Side-chain replacements in a minibinder against a bacterial FAD-binding protein

The binder covers the N-terminal segment and first strand of a bacterial FAD-binding PCMH-type domain-containing protein, along with neighbouring loops and part of a helix. All structures here are computed, and every effect on binding is a prediction drawn from the modelled interface rather than a measurement.

Target sequence: MIIEYHRPDMIDETLSLLSRKSPTTVPLGGGTSLTRPSSESFAVVDLQELGLNKIVKTGREINIGATVTLQQLLEVDDLLPALKKTIRLEATYNIRNSATTAGVLVGADGRSPFSTGMLALSARLLFLPGNEQVFLGDFFPLRDHYRDGRLITSIVIPTNIKLAYHYVARTPADLPIVCASVAQWPSGRTRVALGGLGPSPVLAMDGPDPSGAELASRSVFEEAVDHWAGSDYRSEIAGILVKRCLDELNG

Starting binder, 63 residues: SRRTRVLDPEASEVLERILRAFLSGDPDRDGYLASLRPEYADSPRLRRVYDEQHEQLDERFRR

Co-folded model of the target and the binder:
């Protein structure tokens, strides 16, 4: 049950509220979905007055404020086309106008197209207090740990790379059975992220070149706990999708 | 104040219903919200709570 609603206009006030032992105080929209037990009393903090809705390009990076919506991000003209593709696949227009970039990364499971693309990009989260920077791949297994008394202020992604995303689903509008995203730096550095099941997308490879990308991708699903009889199917599809991504990036 | 509200159980339920509408992605969100307002007609306090919370969250989600 929500017993307090706060809309601070100062970061220090926000951090003070989020650090309280009682009542438990969480950011609105950044993991404050109505999934909390109805008997638990908690406070929410609305972040809209903190200036966290900005997109800033600095050097070879884009800084995406934590309250930037998926729709606002989609409307960036020079955003990587494959990242735009993942945003369109993540949510419908109405959801894109309410869902924040940070909120998706906190709440989404392994079927999230956007989260898979962001993992491939080596996205990092910026937290207060302490100016802590956490790579998305380190954040995903520890999401519940990072919710206590901390505020995501922005997400940072590179601009000087190529990105591809491909998936298989029952229909084009369905969540993926398997999805793959591949990012490639000018140096040849290659990151391969896979989604389709589990609590989050997973990183299959981060190497100096694309060597071994298909094999690494097949291995992700061979080791997964899976209630579905098609683990061999997912492993095969992962390799095919990663090859398709690499062919796109080299074409 | 407008920046901080302490919510009793009735006001909390009003907030949660409005939040559920904005977060659901339902294409008939505005129709649902309009159907909620008359439910509070017999309570001037809850009507005021609804109007204040709806305006505040509408500002939050219209950006």
């Amino acid at each position: 049950m929500i017993i307090e609603y706060h809309r601070p206009d100062m970061i220090d006030e926000t951090l003070s509220l989020l650090s309280r032992k009682s009542p438990t105080t969480v950011p609105l929209g950044g993991g404050t979905s109505l999934t909390r037990p109805s008997s638990e009393s908690f406070a929410v903090v609305d972040l809209q007055e903190l200036g966290l809705n900005k997109i800033v390009k600095t050097g070879r990076e884009i800084n995406i404020g934590a309250t930037v919506t998926l729709q606002q991000l989609l409307e960036v003209d020079d955003l990587l086309p494959a990242l735009k593709k993942t945003i369109r696949l993540e949510a419908t227009y109405n959801i894109r106008n309410s869902a924040t970039t940070a909120g998706v990364l906190v709440g989404a499971d392994g079927r999230s197209p956007f989260s898979t693309g962001m993992l491939a990009l080596s996205a990092r989260l910026l937290f207060l207090p302490g100016n802590e920077q956490v790579f998305l791949g380190d954040f995903f297994p520890l999401r519940d740990h990072y919710r206590d008394g901390r505020l995501i202020t922005s997400i940072v992604i590179p601009t000087n790379i190529k990105l591809a995303y491909h998936y298989v689903a029952r229909t084009p509008a369905d969540l993926p059975i398997v999805c793959a995203s591949v990012a490639q730096w000018p140096s040849g550095r290659t990151r391969v992220a896979l989604g389709g099941l589990g609590p989050s997308p997973v990183l299959a490879m981060d190497g100096p070149d694309p060597s071994g990308a298909e094999l690494a991708s097949r291995s992700v699903f061979e080791e997964a706990v899976d209630h579905w009889a098609g683990s061999d199917y997912r492993s095969e599809i992962a390799g095919i999708l990663v090859k398709r991504c690499l062919d796109e990036l080299n074409g | 104040s407008r920046r901080t509200r302490v919510l009793d159980p009735e006001a909390s339920e009003v907030l949660e219903r409005i939040l559920r509408a904005f977060l659901s992605g339902d294409p008939d969100r505005d129709g649902y919200l309009a159907s909620l307002r008359p439910e509070y007609a017999d309570s001037p306090r809850l009507r005021r709570v609804y109007d204040e919370q709806h305006e505040q969250l509408d500002e939050r989600f219209r950006r």

The binder's short strand and flanking residues pair with the target through backbone hydrogen bonds, from binder Arg3, Arg5 and Leu7 to target Arg7, Tyr5 and Ile3. Its first helix lies over target Met1, Ile2, Leu28 and Leu34, while its third reaches target Tyr5, Arg7, Asp46, Gln48 and Ser98. Each trial makes replacements in the baseline, the best binder design so far, and is compared with it.

1. The V6M + S12E change seems to hurt predicted binding. In the baseline, binder Val6 only grazes target Ile3 and Glu4, while binder Ser12 rests against target Met1 and hydrogen-bonds to the backbone of target Ile2. The variant cannot be placed reliably. A longer, charged glutamate may fit the serine's site poorly, but the two effects cannot be separated.

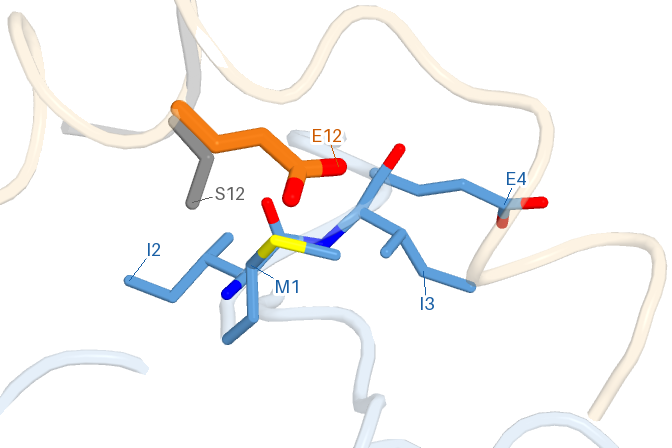
S12E, overlaid on the baseline pose, with the old side chain gray, the new one orange and target Met1, Ile2, Ile3 and Glu4 blue. These views use one predicted model apiece and draw its polar contacts as dashes; a bond that most other predictions lack is treated as absent in the text.

2. Against the baseline, V6L + R20F is predicted to give a poorer binder. Val6 lies on the binder's strand at the margin of the interface, and first-helix Arg20 leans on target Leu34. Phenylalanine might seem a natural partner for leucine, yet no dependable pose emerges, and the original contacts do not explain why.

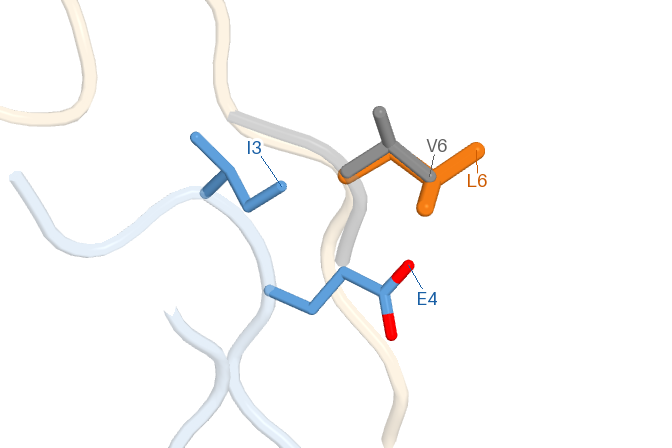
V6L beside target Ile3 and Glu4.

3. R3H + G25Y may render the binder less potent than the baseline in modelled binding. Binder Arg3 pairs with target Arg7 through its backbone, and binder Gly25 sits in a loop that brushes target Asn94 and Ile95. The variant's placement is uncertain. Tyrosine could crowd that loop or restrict a conformation open to glycine, although the histidine may also contribute.

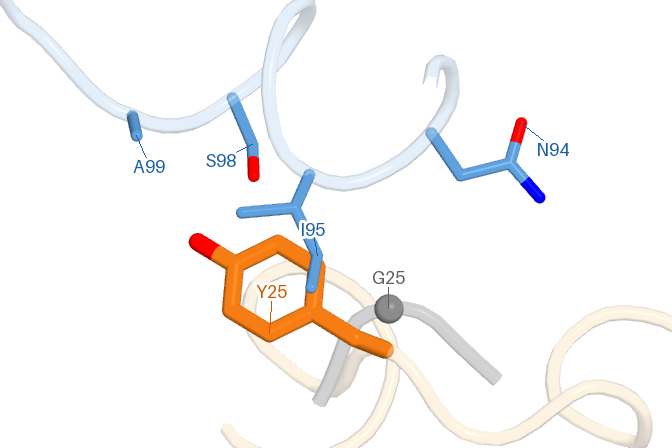
G25Y, overlaid on the baseline pose, near target Asn94, Ile95, Ser98 and Ala99.

4. For V6R + R20A, the computed call is no real difference. Arginine at binder position 6 skims target Ile3 and Glu4 just as valine does, and binder Ala20 gives up the contact with target Leu34. Elsewhere, binder Glu16 gains a salt bridge to target Arg36, which may offset the loss. Neither original side chain appears essential, and the baseline stands.

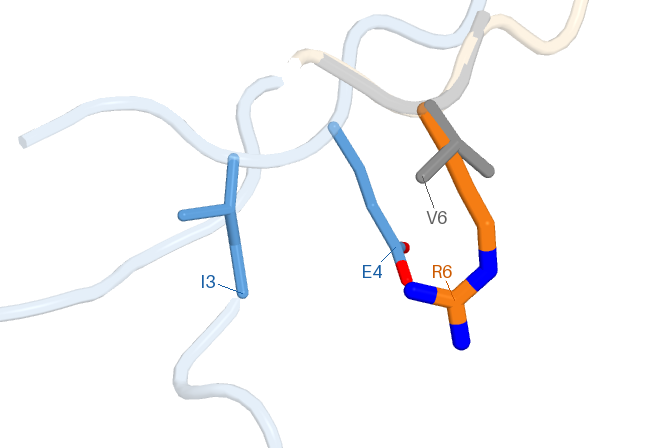
V6R beside target Ile3 and Glu4.

5. R3K + Q56V is expected to leave an about equally good binder. Binder Lys3 loses the backbone hydrogen bond to target Arg7. On the binder's third helix, Gln56 touches both target Tyr5 and Arg7, whereas valine reaches only the tyrosine. These losses seem tolerable, but neither replacement is kept.

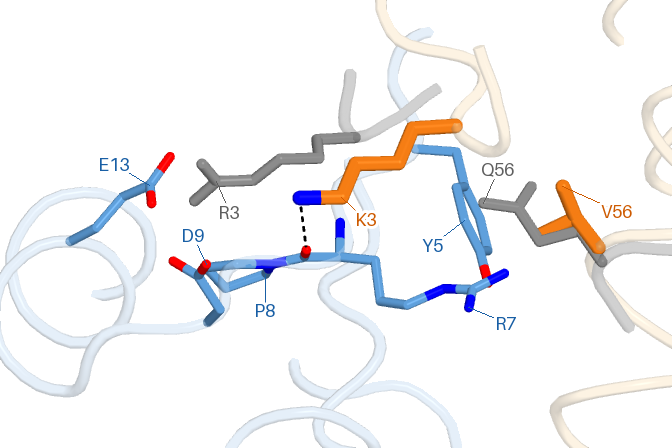
R3K + Q56V with target Tyr5, Arg7, Pro8, Asp9 and Glu13.

6. The L7Y + Q56W change appears to weaken modelled binding. Binder Leu7 nestles against target Ile2 and Ile3 at the end of the strand pairing, and binder Gln56 lies over target Tyr5 and Arg7. No reliable complex results. Introducing two large rings along this short stretch may overfill it, though either replacement alone could be responsible.

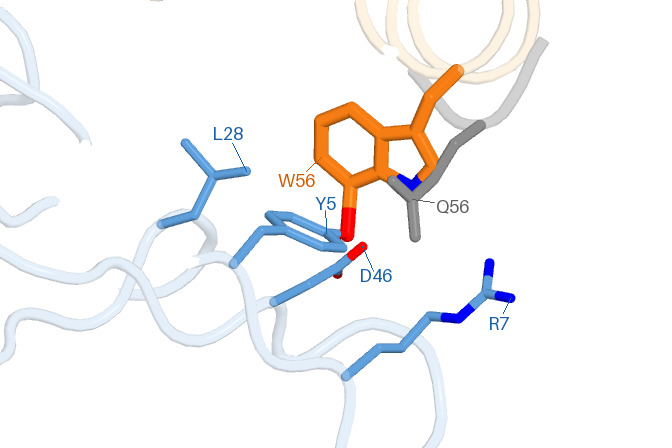
Q56W among target Tyr5, Arg7, Leu28 and Asp46.

7. Relative to the baseline, T4V + R63Q is predicted to make a poorer binder. Binder Thr4 lies against target His6 and hydrogen-bonds to it, while the binder's terminal Arg63 has only glancing contacts, including target Gln48 and Asn97. The replacements remove a hydroxyl and a positive charge, but without a trustworthy pose neither loss can be singled out.

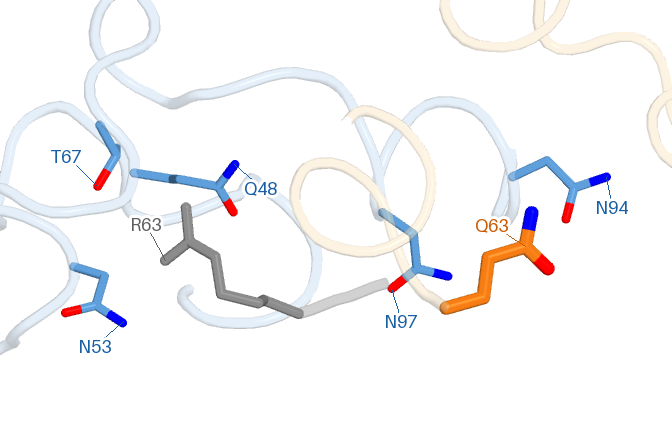
R63Q, overlaid on the baseline pose, near target Gln48, Asn53, Thr67, Asn94 and Asn97.

8. T4I + R20A + P27I may lower the binder's predicted potency. Binder Thr4 loses the hydroxyl available to target His6, and binder Pro27, at the fringe near target Asn94, loses the ring that stiffens its loop. The variant has no well-defined pose. Because R20A is tolerated in trial 4, the isoleucines are the likelier cause, though neither is tested alone.

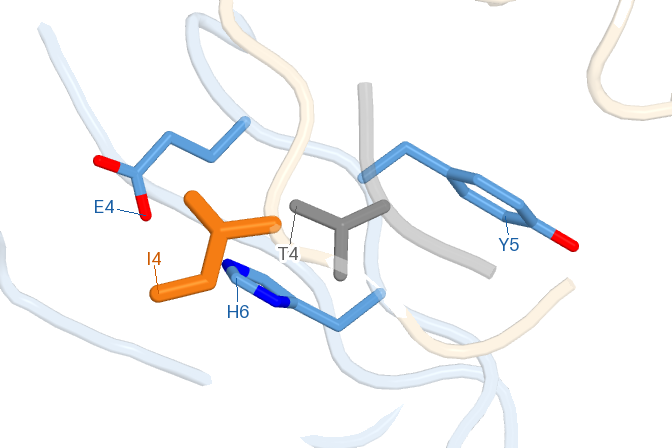
T4I beside target Glu4, Tyr5 and His6.

9. For R5F + Q56V, the computed call is far better. Binder Phe5 preserves the backbone hydrogen bond to target Tyr5 and adds packing against it, while binder Val56 retains only a light touch on target Arg7. Binder Leu57 also settles against target Tyr5, and binder Ser1 and Arg2 gain polar contacts with target Glu49 and Glu13, respectively. The hydrogen bond from binder Thr4 to target His6 disappears, so it seems dispensable. Since the pair containing Q56V is neutral in trial 5, aromatic packing on the tyrosine is a plausible explanation, although R5F is not isolated. Both replacements enter the baseline.

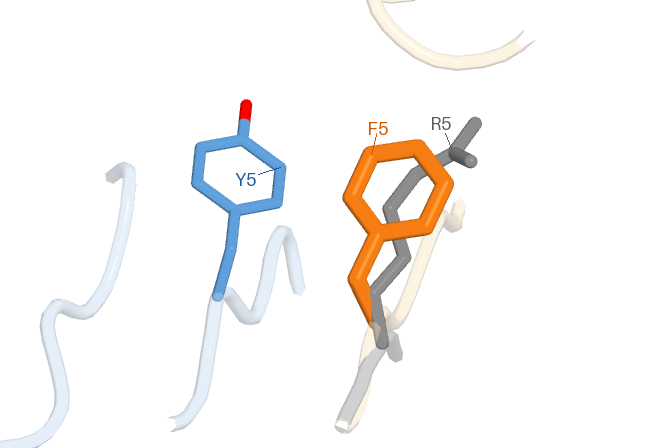
R5F beside target Tyr5.

10. F5R + V6Y + L23E leaves a weaker predicted binder. Restoring binder Arg5 keeps the backbone pairing but forfeits packing on target Tyr5, and binder Leu57 loses that contact too. First-helix Leu23 fits against target Gly31 and Leu34, whereas glutamate merely skirts target Thr32 and Ser33. Binder Tyr6 gains packing on target Glu4, apparently too little to make up for the lost nonpolar contact.

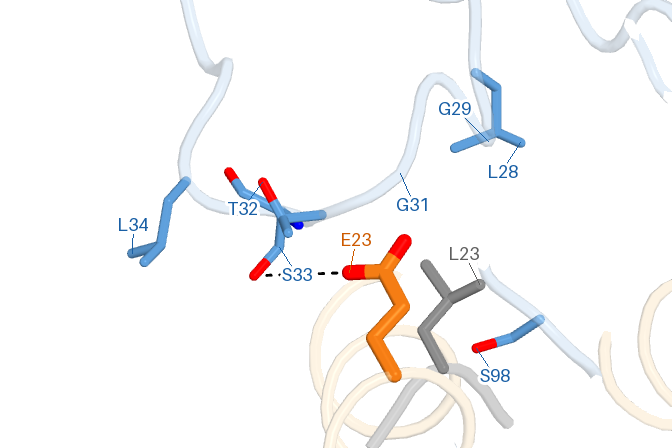
L23E near target Leu28, Gly31, Thr32, Ser33 and Leu34.

11. The T4F + E16L change seems to impair computed binding. Binder Phe4 spreads across target Glu4 and His6, where threonine meets only the histidine. On the binder's first helix, Glu16 packs against target Ile2 and hydrogen-bonds to its backbone; leucine cannot make that bond and contacts target Leu34 instead. Losing this polar anchor may outweigh the new packing, or the ring may itself be unfavorable.

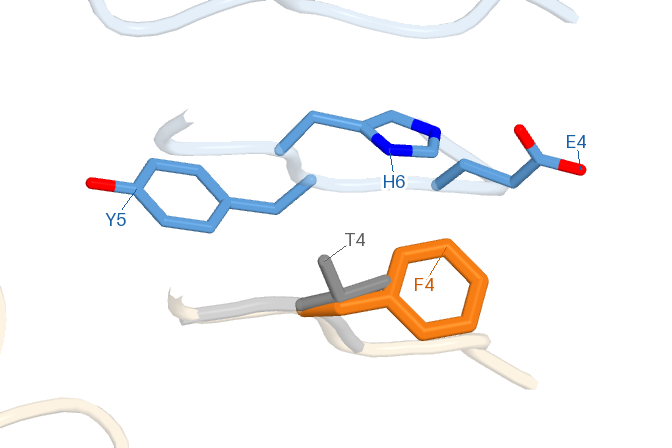
T4F beside target Glu4, Tyr5 and His6.

12. Against the baseline, T4V + E59R is predicted to give a better binder. Binder Val4 keeps the packing on target His6, and the threonine it replaces no longer has a hydrogen bond to lose there, unlike in trial 7. On the binder's third helix, position 59 trades a salt bridge with target Arg7 for one with target Glu49, although the new arginine sits near the like-charged target Arg7. Binder Asp26 also gains a backbone hydrogen bond to target Asn94. Valine's preference for strands and the new charge pairing may both help, and both replacements are carried forward.

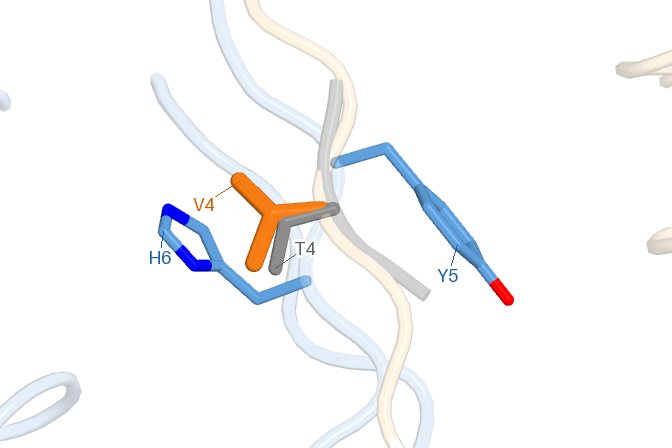
T4V beside target Tyr5 and His6.

13. S1E + L7F + Q53M may render the binder more potent than the baseline in predicted binding. Binder Glu1 exchanges serine's hydrogen bonds for a salt bridge with target Arg7, despite lying near the acidic target Glu49. Binder Phe7 keeps the backbone bond to target Ile3, and its packing shifts from target Ile2 and Ile3 to Ile3, Glu4 and Tyr5. Third-helix Met53 also reaches target Tyr5, where glutamine makes no lasting contact. Fuller burial of the tyrosine is a reasonable explanation, though individual contributions are unresolved. All three join the baseline.

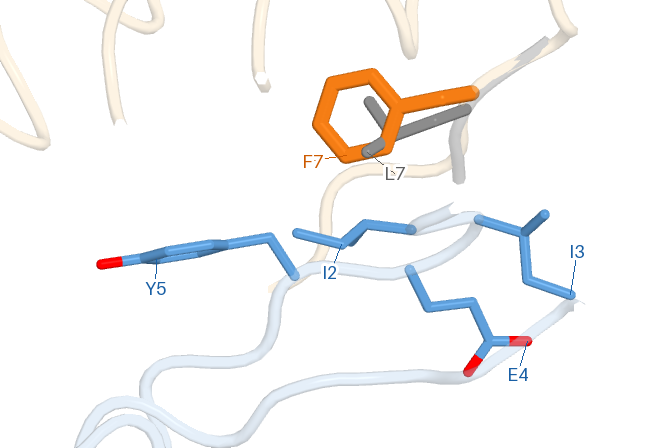
L7F along target Ile2, Ile3, Glu4 and Tyr5.

14. For L23Q + Y32L, the modelled call is essentially no difference. Binder Gln23 swaps leucine's packing on target Gly31 and Leu34 for a hydrogen bond to the backbone of target Gly29, perhaps an even trade. Position 32, on the binder's second helix, makes no sustained target contact as either residue. The baseline is unchanged.

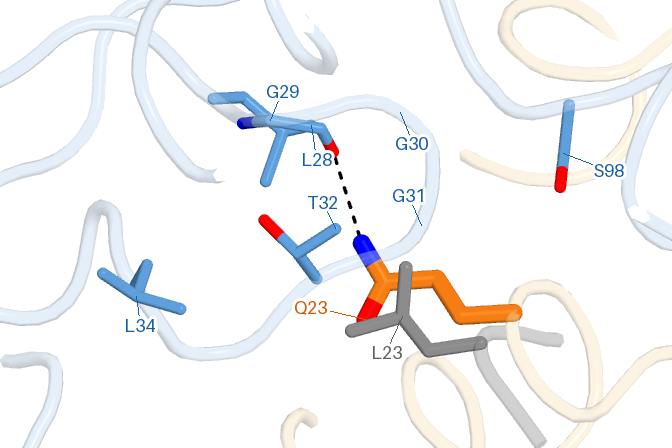
L23Q near target Leu28, Gly29, Gly31 and Leu34.

15. L15K + R60M is expected to leave a far weaker binder. First-helix Leu15 covers target Ile2. Third-helix Arg60 forms a salt bridge with target Asp46, lies against target Gln48 and hydrogen-bonds to the backbone of target Leu28. No credible pose remains. Lysine brings charge to a hydrophobic contact, and methionine can make neither of arginine's polar interactions, so either could account for the large drop.

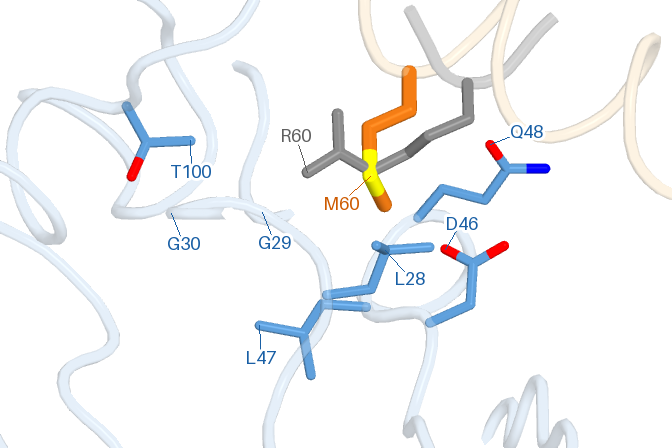
R60M among target Leu28, Gly29, Asp46, Gln48 and Thr100.

16. The F5Y + R20A change seems to do little to predicted binding. Binder Tyr5 retains phenylalanine's backbone bond and packing with target Tyr5, though not its contact with target Arg7. Binder Ala20 sheds a marginal contact with target Leu34, and binder Glu16 again pairs with target Arg36. Either aromatic ring appears to serve, and neither replacement is kept.

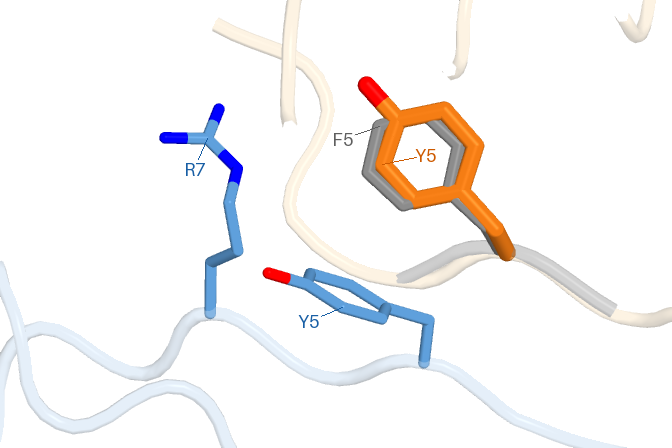
F5Y beside target Tyr5 and Arg7.

The best design overall comes from trial 13. It carries S1E + T4V + R5F + L7F + Q53M + Q56V + E59R, has a confidently modelled interface, and is predicted to bind far better than the starting design.

Final binder: ERRVFVFDPEASEVLERILRAFLSGDPDRDGYLASLRPEYADSPRLRRVYDEMHEVLDRRFRR

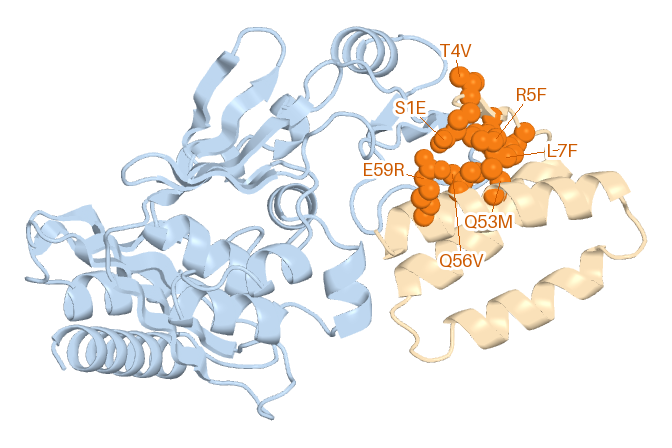
The final complex, with the target pale blue, the binder pale orange and side chains that differ from the start as orange spheres.

The predictions favor a binder that pairs its backbone with target Ile3, Tyr5 and Arg7 and surrounds target Tyr5 with nonpolar side chains. In this binder, that means phenylalanine or tyrosine at position 5, supported by Phe7, Met53, Val56 and Leu57. A compact binder residue at position 4, valine or threonine, suits target His6. Along the binder's first helix, Ser12 and Glu16 hydrogen-bond to the backbone of target Ile2, while binder Leu15 and Leu19 cover target Ile2, Leu28 and Leu34. The favored charge pairs join binder Arg60, Arg59 and Glu1 to target Asp46, Glu49 and Arg7, respectively.

Binder positions 6, 20 and 32 seem to contribute little directly, and position 23 accepts leucine or glutamine. The strongest predicted warning is against charging binder position 15 while removing Arg60. Other binder features to avoid, each seen only alongside other replacements, are losing the ring at 5, larger residues at 4, glutamate at 12 or 23, leucine at 16, and bulky aromatics at 20, 25 or 56.